# Substitutions in a minibinder against an Aliarcobacter butzleri porin

The target was a porin from Aliarcobacter butzleri.

Target sequence: MSNTIKNLTTNIQYLNAIDNFESEYFDATYTFGPIFVSGQYIGTQYDTNESDGNFIALKVGAEYKDFNFAIATSETTSGDVESGLGYGADTSFTGNEIYGSIFSYRKDAKAYKVSLEKEIDKLKIGAAYVFTDMKDNKSNDQEIDLTGSYQFTKNLKLDLLHAIIDGSEDYSRAKADSETRIKVSYSF

Starting binder sequence: MLLAEFFEAAGNRFLFVAIYIQEHPDGSRTLHVERFLRKTSDPEKAAEEFREEARERIRRILAQ

Modelled complex:
């Protein structure tokens, strides 16, 4: 649910995974001129004896000409959290392109993100850096995401991503050192 | 709707290519051709997990 009153926008979501967990999501953004400040919260309660988790994030950003800059920080306490819908409206402020919030949603994780984006006519380019400290595991993860898009026509678009990853803990999943994505999209 | 996929593994590099159509609420459609190239530090177990991660990303796009 999204609401805007003057310079304030809010989003509220709830997820119930029956017999597993419940999650609450809230964010709010206040815009004053070219600057915005946003807060984000996820609370997760498990049906098992696992500790409930709390995720809190803060993001500050600014627009100058065609540049958009943002910094964000997050901390997860007490337990792990689970993402709500994951379809863009509830994306973590410290999320990255390859690993998302796998690391930052873990208990005692702290994450930091800086991002910059520039739009020049049909071209959009961006860069982001996320550092996640997973204190209980005495490990960290870093990811640099470079993005580009070009809108050739109203119907034809190219998207590029190049990600570089270092660190990360063993998840018994394929560990990425880098990934490149190229997507061509045609609308009809 | 996922129309086609191709996967290839060569050493520590994995390639996945997908062709899929996204249908929008207004009835319009978008055809996507997307290529994922991953370099991995753990190639022995990585191939099926990489393919499934890529498929999951596509499923999320298609559910929008």
């Amino acid at each position: 649910m999204s609401n805007t009153i003057k310079n304030l926008t809010t989003n509220i979501q709830y997820l119930n995974a029956i017999d597993n967990f419940e999650s609450e999501y809230f964010d709010a953004t206040y815009t004053f001129g070219p600057i915005f400040v946003s807060g984000q919260y996820i609370g997760t309660q498990y049906d098992t004896n696992e500790s409930d988790g709390n995720f809190i994030a803060l993001k500050v950003g600014a627009e100058y000409k065609d540049f958009n800059f943002a910094i964000a920080t997050s901390e997860t306490t007490s337990g792990d959290v689970e993402s709500g819908l994951g379809y863009g409206a509830d994306t973590s402020f410290t999320g990255n392109e390859i690993y998302g919030s796998i690391f930052s949603y873990r208990k005692d994780a702290k994450a930091y993100k800086v991002s910059l984006e520039k739009e020049i006519d049909k071209l959009k380019i961006g860069a982001a850096y996320v550092f996640t400290d997973m204190k209980d595991n005495k490990s960290n993860d870093q990811e640099i995401d470079l993005t580009g898009s070009y809108q050739f026509t109203k119907n034809l678009k190219l998207d590029l991503l190049h990600a570089i990853i270092d660190g990360s803990e063993d998840y018994s999943r394929a560990k990425a050192d880098s990934e490149t994505r190229i997507k061509v999209s045609y609308s009809f | 709707m996922l129309l086609a996929e191709f996967f290839e593994a060569a050493g520590n590099r994995f390639l996945f290519v997908a062709i899929y159509i996204q249908e929008h609420p207004d009835g319009s459609r978008t055809l996507h051709v997307e290529r994922f190239l991953r370099k991995t530090s753990d190639p022995e177990k990585a191939a099926e997990e990489f393919r499934e991660e890529a498929r999951e990303r596509i499923r999320r796009i298609l559910a929008q």

All structures and binding effects here were predicted, not measured, and may be mistaken.

1. H32T+R35E altered the binder's third strand, where H32 packed against target K183 and hydrogen-bonded to S185, and R35 paired through its backbone with target I182. The variant was predicted to be neither stronger nor weaker than the parent sequence (the best design so far, here the starting binder). Both replacements kept these contacts, plausibly because threonine can also hydrogen-bond and the pairing at 35 used only the main chain.

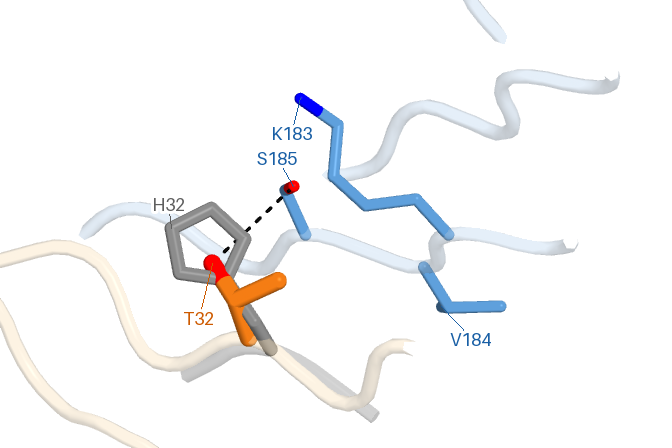
H32T beside target K183, V184 and S185, with the old side chain gray, the new one orange and target residues blue. Each close-up shows one of several predicted models, with close polar atoms joined by dashes; the text counts only contacts that most of the models share.

2. H32Q+F36E replaced the same histidine and a neighboring strand residue, F36, which lay against target R181. The predicted verdict was a greatly impaired binder, with no reliable bound arrangement. Losing an aromatic face against arginine may have mattered, but the two substitutions were not separated.

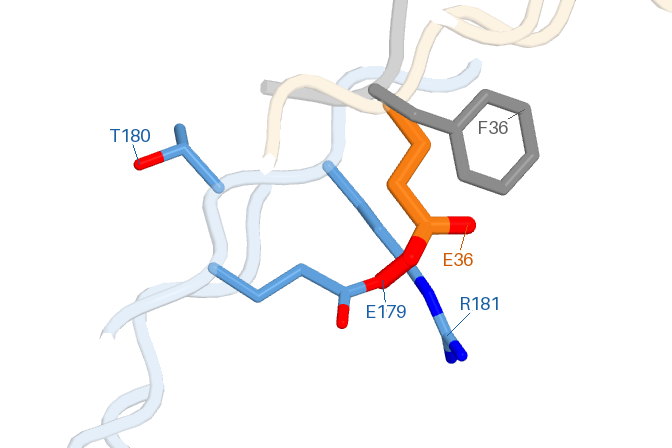
F36E near target E179, T180 and R181.

3. H32Y+S41H changed H32 along with loop residue S41, whose backbone hydrogen-bonded to target D177. Binding was expected to be on par with the parent sequence. Y32 rested on target K183 and S185 without the hydrogen bond, while H41 added contacts to target A174, K175 and D177. Binder K39 lost its pairing with D177, so gains and losses may have cancelled.

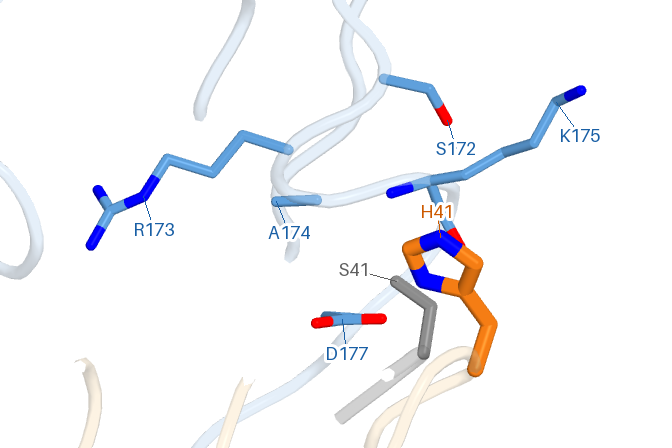
S41H with target residues S172 to K175 and D177.

4. L37D+T40F replaced L37, backbone-paired with target T180, and loop residue T40, hydrogen-bonded to the backbone of target K175. It yielded a looser binder in the prediction. D37 still paired, but F40 lay against target K175 and A176 without the hydrogen bond. That loss, or aspartate's poor fit to strands, could have been responsible.

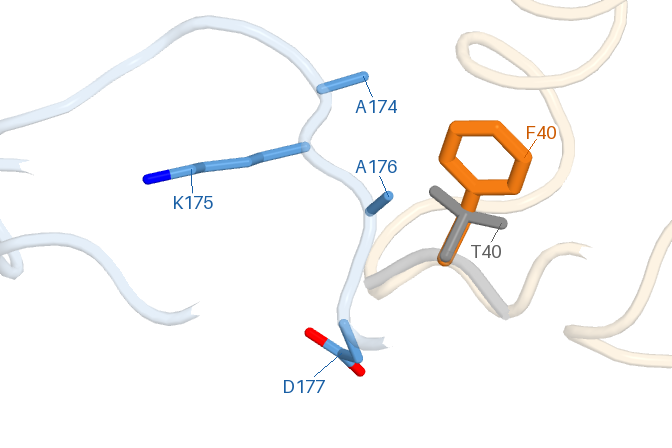
T40F beside target A174, K175, A176 and D177.

5. L31P+S41D altered L31, backbone-paired with target Y186, and S41, the partner of target D177. The modelled interface bound far worse, and no dependable placement emerged. Proline lacks the amide hydrogen used in strand pairing, and D41 may have been repelled by D177; either could have contributed.

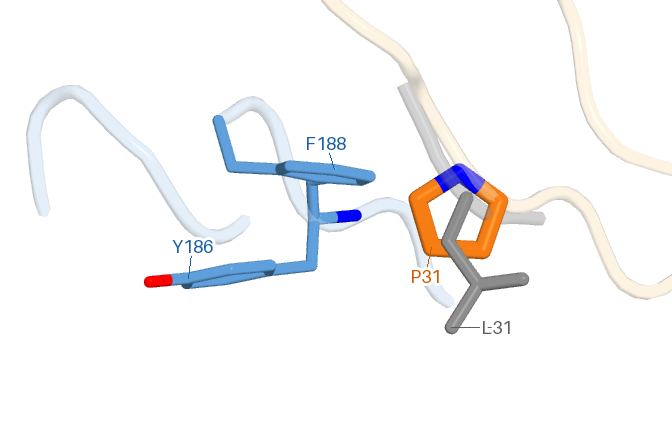
L31P laid onto the earlier design's pose, near target Y186 and F188.

6. E53D+R57L changed the binder's helix, where E53 packed against and formed a salt bridge with target R173, and R57 sat near the like charges of target R181 and K183. The variant was predicted to bind about as strongly as the parent sequence. D53 kept the bridge, and L57 only grazed R181. Removing the apparent repulsion brought no evident benefit.

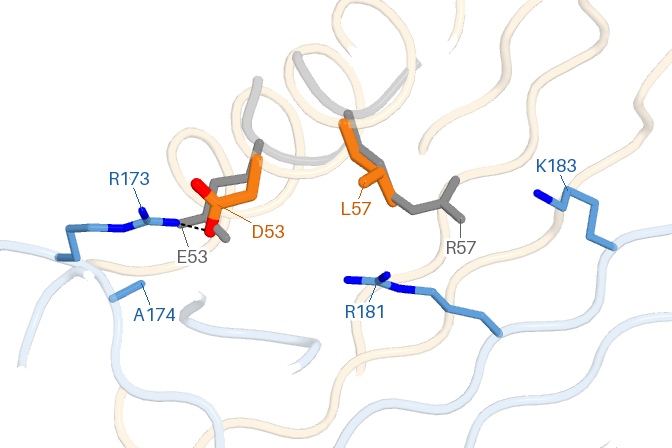
E53D+R57L with target R173, A174, R181 and K183.

7. E49Q+R60Y replaced helix residues E49, which lay on target R173 and A174 and hydrogen-bonded to the A174 backbone, and R60, which lay on target Y87. Computed binding was neither stronger nor weaker. Q49 preserved the contacts, suggesting they needed no charge. Y60 stayed on Y87 and added a hydrogen bond to the target G88 backbone, without evident reward.

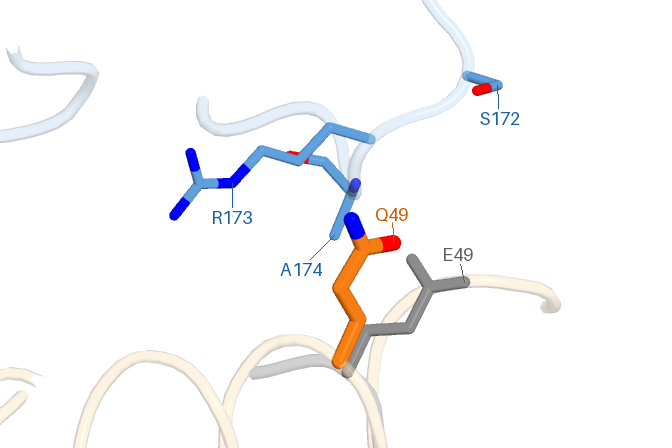
E49Q beside target S172, R173 and A174.

8. R35I+L62I changed R35, paired with target I182, and helix residue L62, which had no lasting target contact. The predicted verdict was an improved binder, and it became the parent sequence. I35 kept the pairing and I62 made no steady contact, while binder K39 and R57 gained packing on target D177 and R181, respectively. Isoleucine may have favored the strand conformation at 35, though neither substitution was tested alone.

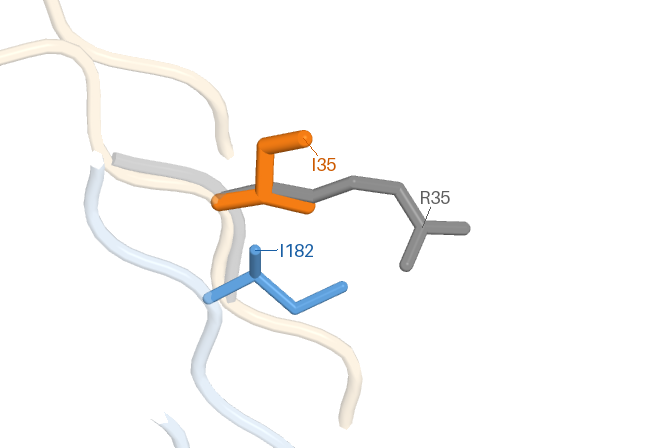
R35I opposite target I182.

9. L31G+F50L replaced L31, paired with target Y186, and helix residue F50, which just brushed target A174 and E179. Binding was expected to be weaker than the parent sequence's. G31 still paired and L50 brushed only E179, but binder T30 and A46 lost packing on target S185 and A174, respectively. Glycine's flexibility or the smaller side chain at 50 may have loosened the binder.

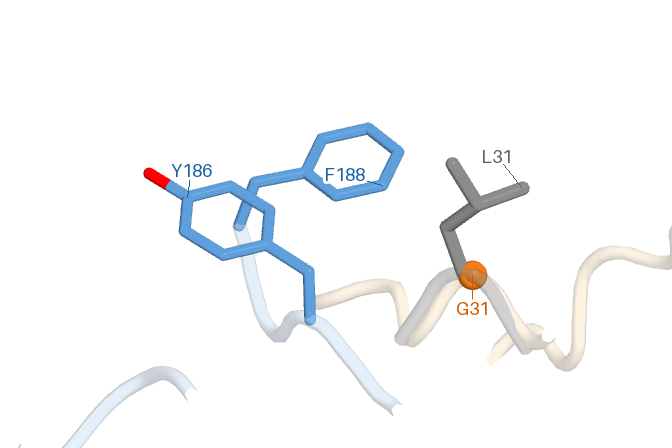
L31G near target Y186 and F188.

10. E49A+A54V altered E49, still lying on target R173 and A174, and helix residue A54, which made no steady target contact. It yielded a tighter predicted binder and was carried forward as the parent sequence. A49 kept the packing without the hydrogen bond, V54 made no lasting contact, and binder S41 regained its bond to target D177. Alanine may have steadied the helix, or valine improved internal packing; the contacts did not settle the cause.

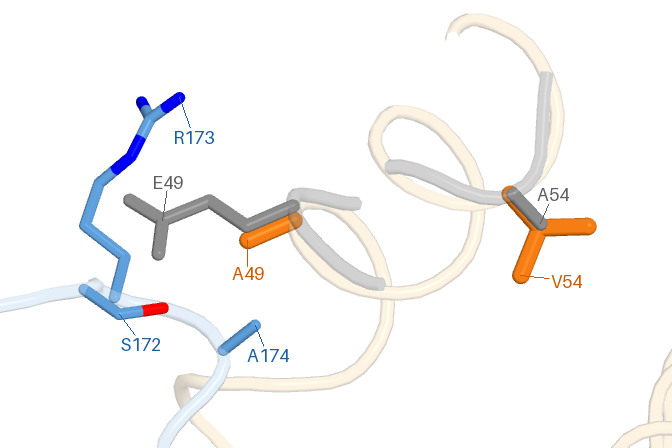
E49A+A54V with target S172, R173 and A174.

11. T40G+S41T changed the loop residues that hydrogen-bonded to target K175 and D177. The interface bound worse in the model. Both bonds disappeared, and the new residues only skimmed the target, although binder R38 gained a bond to the target A174 backbone. Together with design 4, this suggested that T40 helped secure the loop, though it was never changed alone.

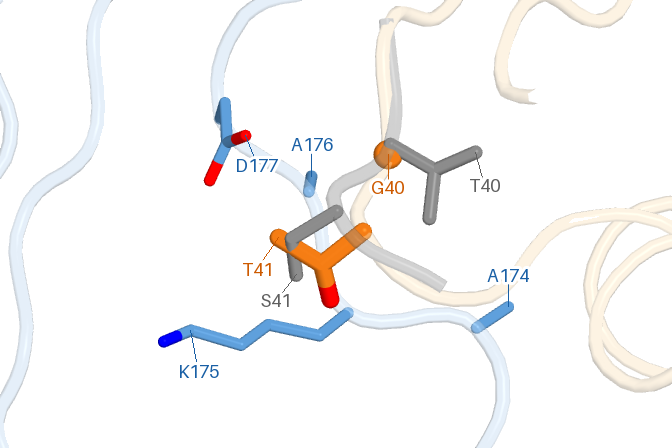
T40G+S41T beside target A174, K175, A176 and D177.

12. L31I+V33Q replaced strand residues paired with target Y186 and V184. The variant was expected to bind about as strongly as the parent sequence. Both pairings survived, and I31 added packing on target Y186 and F188. These positions apparently depended more on the main chain than on hydrophobic contact.

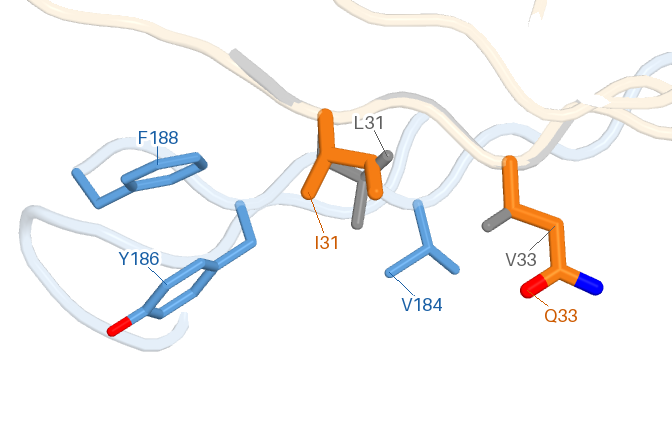
L31I+V33Q opposite target V184, Y186 and F188.

13. L31E+R57Y changed L31, paired with target Y186, and R57, now packed on target R181 and close to K183. It was predicted to be neither the stronger nor the weaker binder. E31 kept the pairing, Y57 scarcely reached R181 and K183, and binder D42 gained a salt bridge with target K175. Position 31 thus seemed to tolerate even a charge, unlike proline or glycine, if those caused the earlier losses.

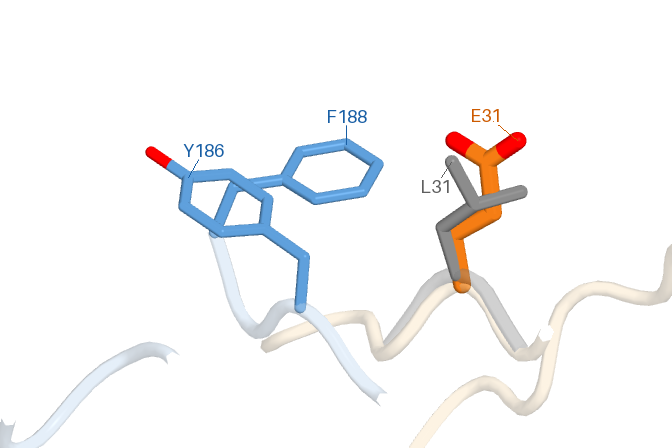
L31E near target Y186 and F188.

14. A9I+A10I altered two residues of the binder's first strand that had no stable contact with the target. The predicted verdict was an equivalent binder. Neither isoleucine made steady contact, which probably explained the indifference. Binder E53 recovered its salt bridge with target R173, to no apparent advantage.

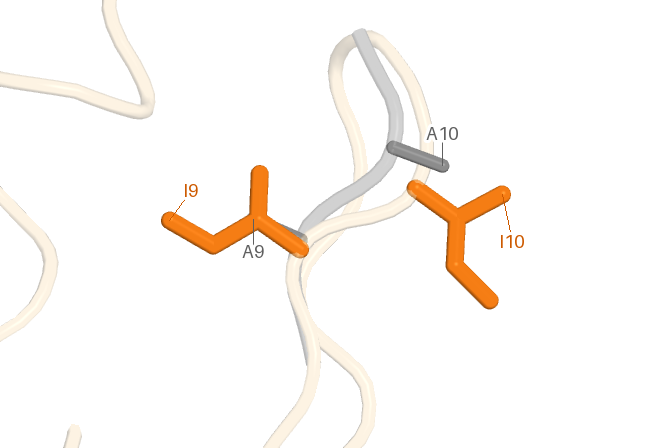
A9I+A10I, with no target residue close enough to be drawn.

15. I35L+E53R replaced I35, paired with target I182, and E53, which in the parent sequence lay on target A174. Binding was expected to be on par with that sequence's. L35 kept the pairing, hinting that hydrophobic character served as well as isoleucine's particular shape. R53 packed on target I98 and Y99 and formed a salt bridge with E179, but approached the like charge of R181. Binder A46 and A49 lost their packing on the target loop, perhaps offsetting the gains.

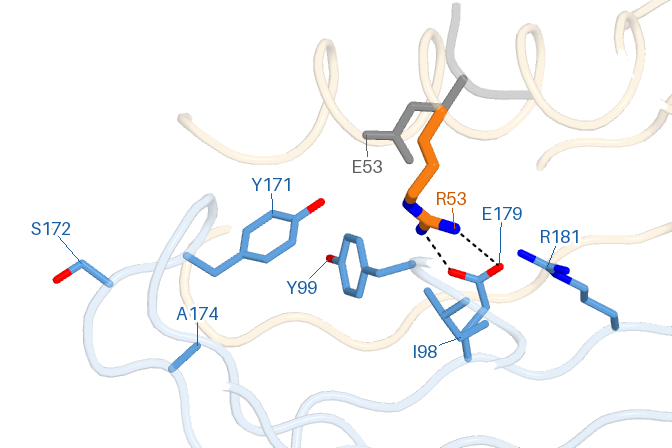
E53R among target residues including I98, Y99, E179 and R181.

The best design overall was design 10, which carried R35I+E49A+A54V+L62I and was predicted to bind better than the starting binder.

Final binder sequence: MLLAEFFEAAGNRFLFVAIYIQEHPDGSRTLHVEIFLRKTSDPEKAAEAFREEVRERIRRIIAQ

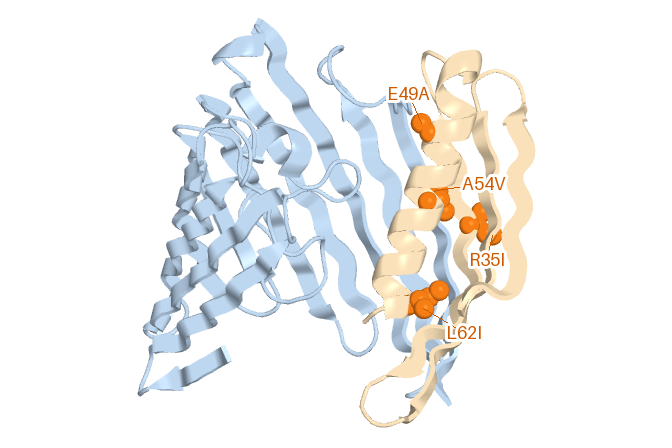
The final complex, with the target pale blue, the binder pale orange and side chains that differ from the start as orange spheres.

The predictions favored a binder that paired edge to edge with the target's last strand, D177 to F188, through the backbones of binder residues 29, 31, 33, 35, 37 and 39. These positions mainly needed strand-compatible residues, with isoleucine or leucine preferred at 35. Between them, the favored design kept hydrogen-bonding side chains at 30 and 32 for target S187 and S185, an aromatic at 36 against R181, and arginine at 38 opposite E179. Small polar T40 and S41 held the target near K175 and D177, although histidine was tolerated at 41.

On the binder's helix, the predictions favored alanine at 49 against target R173 and A174, together with valine at 54 and isoleucine at 62 away from the interface, while positions 53, 57 and 60 were permissive. They argued against proline or glycine at 31, acidic residues at 36, 37 or 41, and glycine or a bulky ring at 40, though each of these warnings came from a paired substitution.